Q: The target is the PBS-linker domain of phycobiliprotein ApcE from Synechocystis sp.

Target sequence: LGAKVFRLNGGLPGAKVGKNTGTSVKFGESSTQALIRAAYRQVFGRDLYEGQRLSVAEIQLENGDISVREFIKRLAKSELFLKLYWAPHYVCKAIEYMHRRLLGRPTYGRQEMNQYFDIASKQGFYAVVEAMIDSKEYSDAFGEDTVPYERYLTPGGLQMRSARVGSLREDIGQRVD

Starting minibinder: MEIENPEEFKDTDDYYQVKFQITNAMYQYKNGKLDEAILDTEEFQRYVRIYAQVNGMTVEEVRAEIKQ

A model of the two together, with the target as the first chain:
Amino acid sequence: LGAKVFRLNGGLPGAKVGKNTGTSVKFGESSTQALIRAAYRQVFGRDLYEGQRLSVAEIQLENGDISVREFIKRLAKSELFLKLYWAPHYVCKAIEYMHRRLLGRPTYGRQEMNQYFDIASKQGFYAVVEAMIDSKEYSDAFGEDTVPYERYLTPGGLQMRSARVGSLREDIGQRVD
Amino acid sequence: MEIENPEEFKDTDDYYQVKFQITNAMYQYKNGKLDEAILDTEEFQRYVRIYAQVNGMTVEEVRAEIKQ
Repeated sequence: LGAKVFRLNGGLPGAKVGKNTGTSVKFGESSTQALIRAAYRQVFGRDLYEGQRLSVAEIQLENGDISVREFIKRLAKSELFLKLYWAPHYVCKAIEYMHRRLLGRPTYGRQEMNQYFDIASKQGFYAVVEAMIDSKEYSDAFGEDTVPYERYLTPGGLQMRSARVGSLREDIGQRVD
Repeated sequence: MEIENPEEFKDTDDYYQVKFQITNAMYQYKNGKLDEAILDTEEFQRYVRIYAQVNGMTVEEVRAEIKQ
């Protein structure tokens, strides 16, 4: 049982698709395959084309060479994640997106934003990923074997809304132009 | 346009972006990775002017601080 399941599906015993990922197991799909698909949806906010997938990391996860937590970290350090959530945004917006993707909640307040701002400005994007995924909160919420999921509900439950930090573009234009 | 309340402005995402650009340039310079052509772009010079105004510095003082 354990060896067969562990080996044939390449999955970790006890690995889980978290609640609220919006992912169901497709017919004929292993729990490990569903877990990988849920991870892509949570981290990137969409299904990926074949050429966008991290095939090496998927194989390593399936073989038990890395944990789900490490798989998430590999996804979050990818060029695609940087292009979607870091590079096109002001730093505070990017940090907000990263909270939502990696911790399943918006950034809470100025003090928390300052913490990650300091990491970002001094050490860069990869260090922010490390800090979020290696955090105690991540450990408590998801551990080593659970794909992150949305832990924050808004009224209506239809979209996550971060605290909007003003009209970023308009404020800059007004104050410096 | 002048920043009328520097302490209030420091709590905004606009200032965080300004501070990020200055601080990141400083650390890139320290690590030998800064493309110094960026310092002469209009966008970066705008960040320098805002940072200087909010912190009571001259533009020259801010540019010097970036290079230590």

A: All structures and binding effects here are computed predictions, not measurements.

Q: Is Q21E, in the binder's second helix, beneficial, detrimental or neutral?

A: Neutral, as predicted. It adds a negative charge with little change in size, but neither the starting design nor the mutant docks convincingly. The starting design remains the parent, the best design so far.

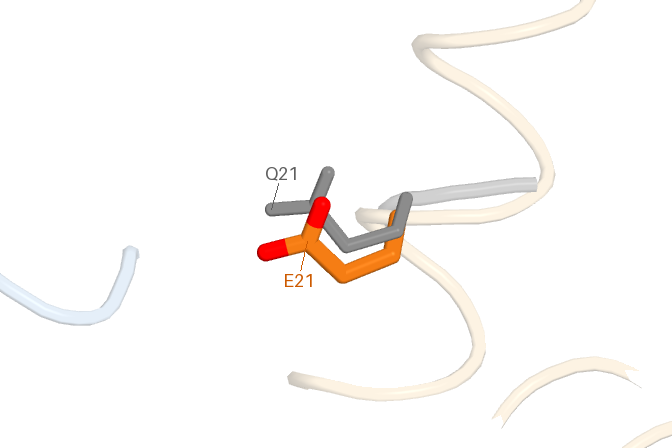
Binder mutation Q21E, with no target residue near enough to draw; close-ups show the old side chain in gray, the new in orange and target residues in blue. In every panel, a dashed line is a polar contact in that particular model; the description keeps to bonds found in a majority of the models.

Q: Is binding better after D14W, or not?

A: Not better; it is predicted to be just as poor. A large aromatic replaces a small acid in helix 2, yet the binder still has no reliable position on the target.

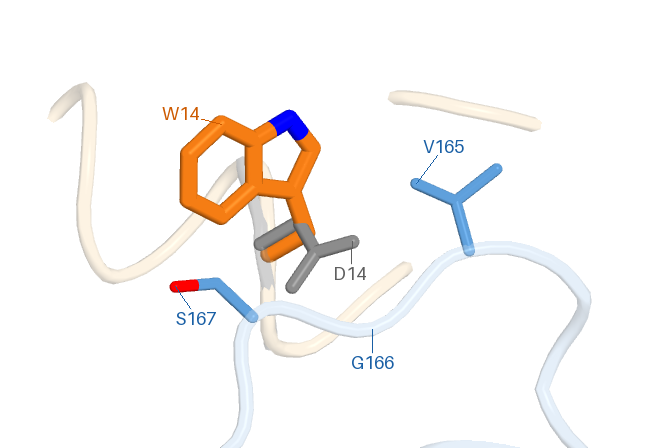
Binder mutation D14W, with target residues V165, G166 and S167.

Q: With M1E and N24P together, would the binder hold on more firmly?

A: No, about as poorly as before in the prediction. M1E puts an acid in the N-terminal loop, and N24P puts proline, which tends to disrupt helices, in helix 2. There are no trustworthy contacts to compare.

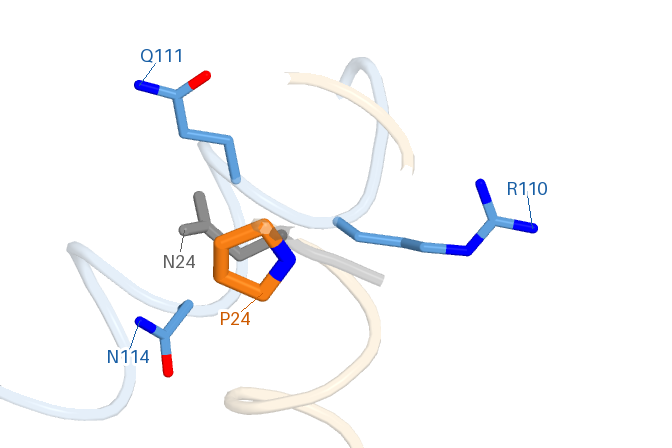
Binder mutation N24P, with target residues R110, Q111 and N114.

Q: Does M1L match, exceed or fall short of the parent's binding?

A: It matches the parent's poor predicted binding. One hydrophobic side chain replaces another at the binder's tip, and the docking stays uncertain.

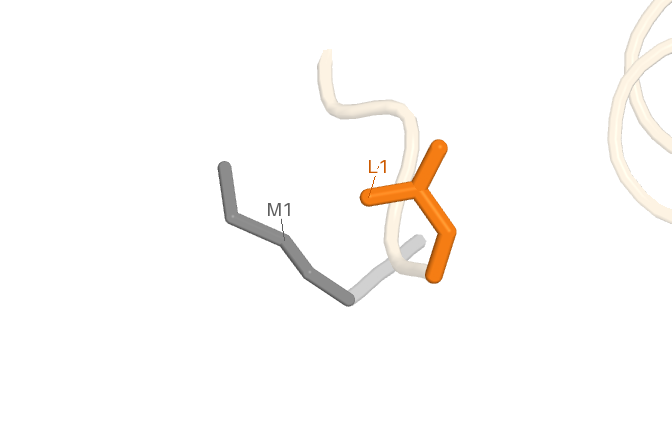
Binder mutation M1L, with no target residue near enough to draw.

Q: Suppose I say D13F would impair recognition of the target. True?

A: Not true; predicted recognition stays at the same low level. Trading this helix 2 acid for an aromatic ring produces no well-defined interface.

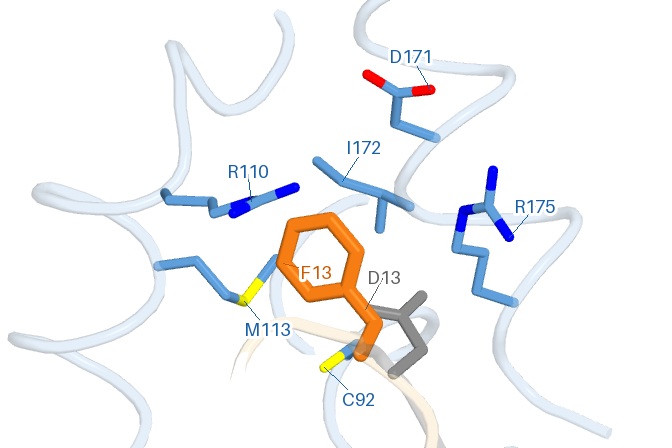
Binder mutation D13F, with target residues including C92, R110 and M113.

Q: What does D14M do to binding?

A: It leaves predicted binding unchanged. Flexible methionine does no more than bulky tryptophan to settle the binder, which suggests that a hydrophobic residue at 14 is not enough.

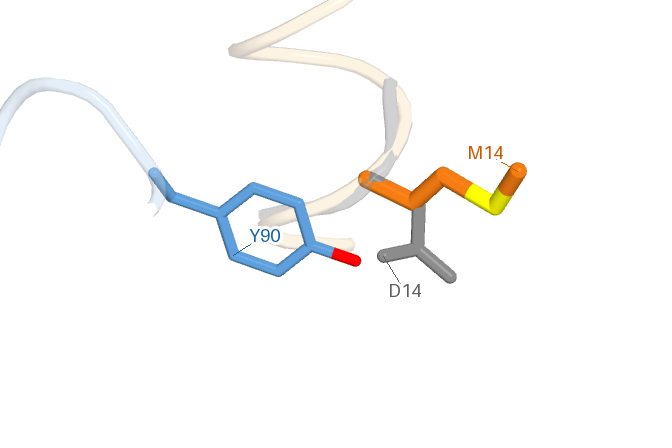
Binder mutation D14M, with target residue Y90.

Q: Which label fits D14R with Q17V: beneficial, detrimental or neutral?

A: Neutral, by prediction. Reversing one charge and replacing an amide with a small hydrophobic group, both in helix 2, leaves the placement unresolved. The parent is still the starting design.

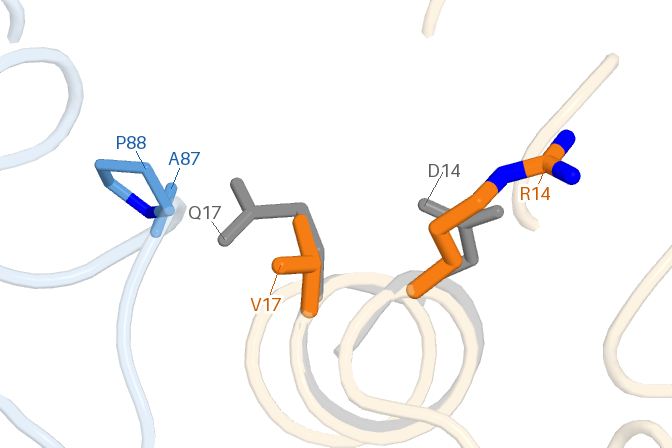
Binder mutations D14R and Q17V, with target residues A87 and P88.

Q: Is binding better after N24V and Y27R?

A: Yes, it is predicted to be far better. Where the parent has no dependable placement, helix 2 now docks. Binder R27 hydrogen-bonds to the backbone of target S121 and K122 and lies against K122, while binder V24 only grazes S121.

Those target residues end a helix, where exposed carbonyls plausibly suit a long, positive hydrogen-bond donor. The contacts point toward R27, but this mutant cannot separate the two mutations. Both pass into the new parent.

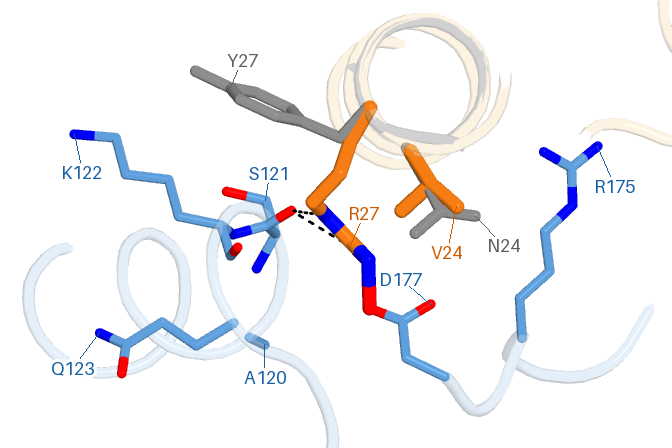
Binder mutations N24V and Y27R, with target residues including S121, K122 and D177.

Q: With K19R, would the binder grip the target more firmly?

A: Yes, more firmly, according to the prediction. Both lysine and arginine rest against target F117 from helix 2, and the binder shifts position. Arginine's flat guanidinium group may fit the aromatic ring better while preserving the charge. K19R is carried forward.

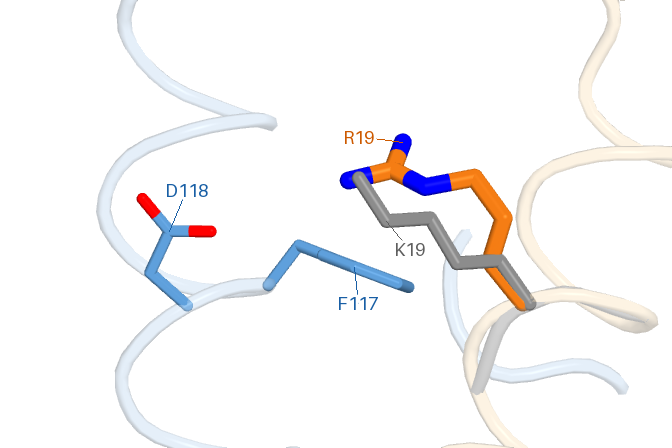
Binder mutation K19R, with target residues F117 and D118.

Q: On this parent, does Q21E retain, exceed or fall short of the existing binding?

A: It probably falls short in the prediction. Neither glutamine nor glutamate at 21 keeps a stable contact with the target. The binder moves, and its Y16 gains packing against target M113, so the contacts don't explain the likely loss. Q21 stays.

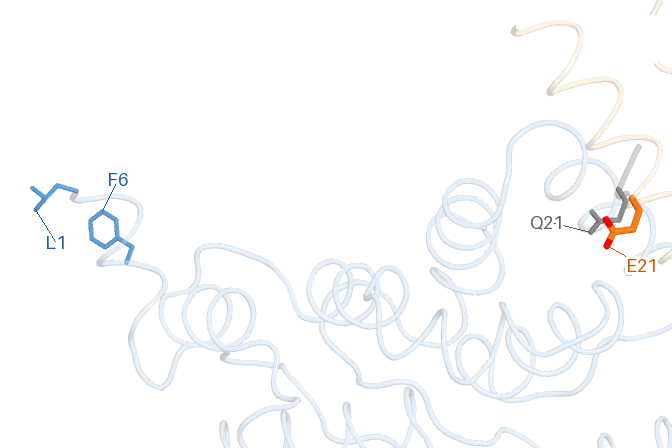
Binder mutation Q21E, with target residues L1 and F6.

Q: R19L would impair recognition of the target. True or not?

A: True, recognition is predicted to suffer. Leucine still meets target F117, as arginine does. Elsewhere, binder D14 gains packing and a salt bridge with target R169, and binder Q17 a hydrogen bond to the backbone of target G173, yet these don't rescue the mutant.

Since arginine outperforms both lysine and leucine, its planar, charged end may offer F117 something that neither charge nor hydrophobicity supplies alone. The parent keeps R19.

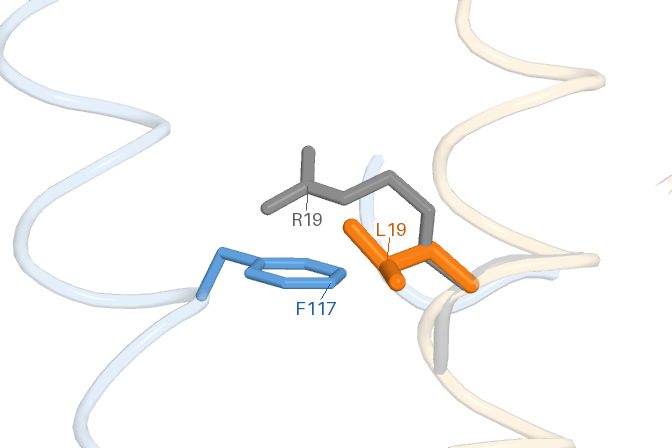
Binder mutation R19L, with target residue F117.

Q: How does R27I affect binding?

A: It probably impairs binding, as modelled. Isoleucine preserves the packing against target K122, but its side chain cannot make arginine's hydrogen bonds to the S121 and K122 backbone.

The binder repositions, gaining a salt bridge from its D11 to target R110, packing of its Y16 against target M113, and a hydrogen bond from its Q21 to the backbone of target F6. These apparently don't offset the loss, and R27 stays.

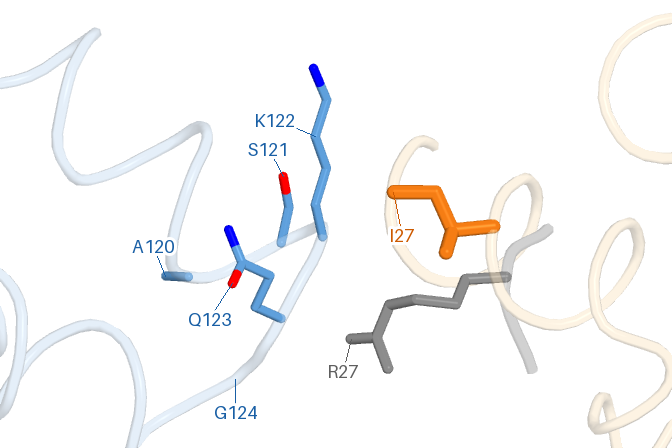
Binder mutation R27I, with target residues A120 through G124.

Q: Would you call T23I beneficial, detrimental or neutral?

A: Beneficial, in the prediction. Threonine at this helix 2 position touches target S121; isoleucine reaches both S121 and F117 as the binder adjusts its position. The larger, nonpolar side chain likely covers the aromatic patch better. T23I joins the parent.

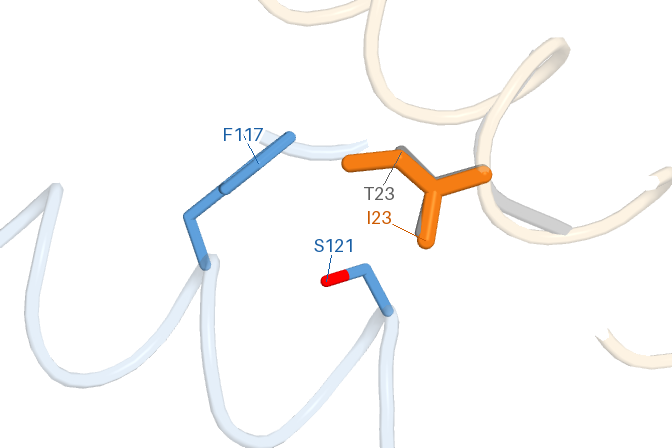
Binder mutation T23I, with target residues F117 and S121.

Q: Is binding better after P6L, or not?

A: Better, yes, as computed. Position 6 is in the binder's first helix, and neither residue touches the target consistently, so direct contacts don't explain it. The docking does shift, and removing proline may alter how helix 1 forms or supports helix 2. P6L is kept.

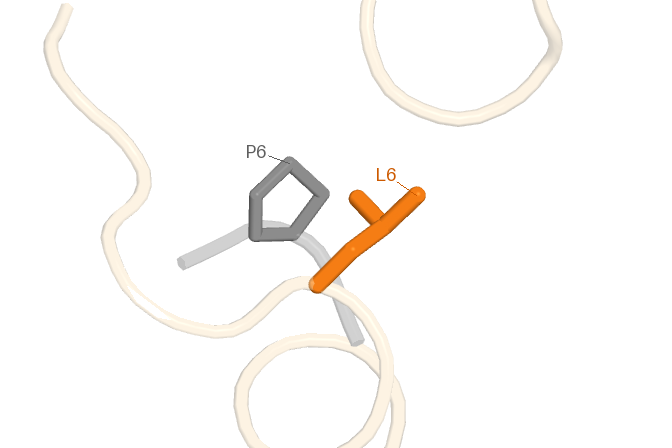
Binder mutation P6L, with no target residue near enough to draw.

Q: Given Q17E and R27Q together, would the binder hold on more firmly?

A: No, it is expected to hold far less firmly. In the parent, binder Q17 lies against target Y90 and hydrogen-bonds to Q174 and the V91 backbone. Binder R27 now hydrogen-bonds to the target's S121 backbone, packs against K122 and D177, and forms a salt bridge with D177.

The mutant has no reliable placement. Glutamate lacks glutamine's hydrogen-bond donor, and glutamine lacks arginine's charge, so either mutation could be responsible. Neither is kept.

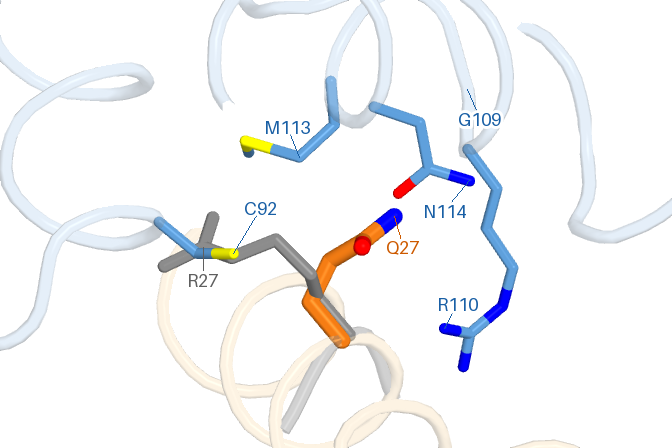
Binder mutation R27Q in the double mutant, with target residues including C92, R110 and N114.

Q: Does R27Q alone retain, exceed or fall short of the parent's binding?

A: It is predicted to fall far short. Even with Q17 intact, the binder loses its defined docking, so R27Q is sufficient for the collapse, and the effect of Q17E alone remains unknown.

Shorter, neutral glutamine cannot form the salt bridge with target D177 and may not reach the S121 backbone. Isoleucine's milder result could reflect its retained packing against K122, or an earlier parent that lacks that salt bridge. R27 stays.

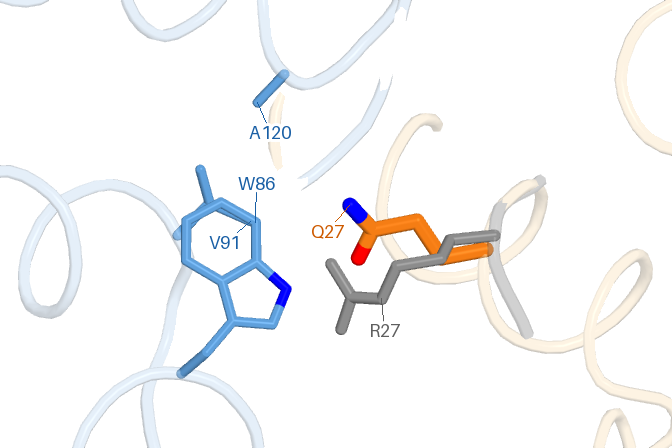
Binder mutation R27Q alone, with target residues W86, V91 and A120.

Q: Which design is best overall?

A: The one carrying P6L, K19R, T23I, N24V and Y27R. It is predicted to bind far better than the starting design, with a confidently modelled interface.

Final sequence: MEIENLEEFKDTDDYYQVRFQIIVAMRQYKNGKLDEAILDTEEFQRYVRIYAQVNGMTVEEVRAEIKQ

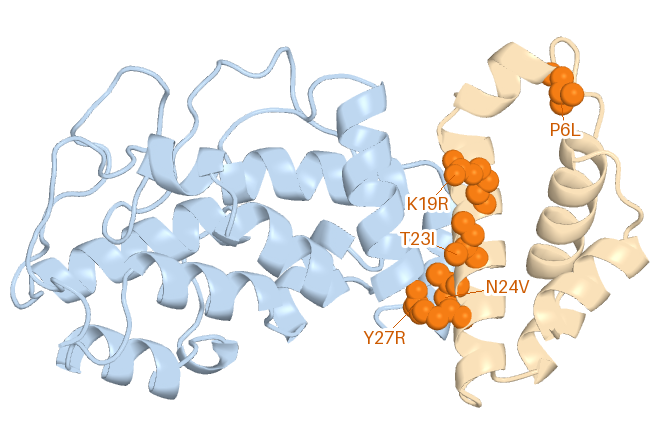
The final complex, with the target in pale blue, the binder in pale orange and side chains that differ from the start as orange spheres.

Q: What does this target want from a binder?

A: The predictions favor a helix with a largely nonpolar center and polar anchors at both ends. In the center, binder Y16, R19, F20 and I23 surround target F117, and F20 also contacts target V91, A120, S121 and Q174. Arginine is preferred over lysine or leucine at 19, and isoleucine over threonine at 23.

At one end, the best-supported anchor is binder R27, which offers length, hydrogen-bond donors and positive charge to target S121, K122 and D177. Beside it, binder Q28 hydrogen-bonds to target R175. At the other end, binder D13 and the D11 backbone engage target R110, binder Y16 hydrogen-bonds to target N114, and the amide of binder Q17 links target V91 and Q174. Apart from R27, these polar roles rest on modelled contacts, as does that of F20, since no single mutation tests them in the docked design.

Away from steady contacts, the predictions favor leucine over proline at 6, and probably glutamine over glutamate at 21. Above all, they argue against replacing R27, or accepting new contacts elsewhere as a substitute for the arginines at 19 and 27.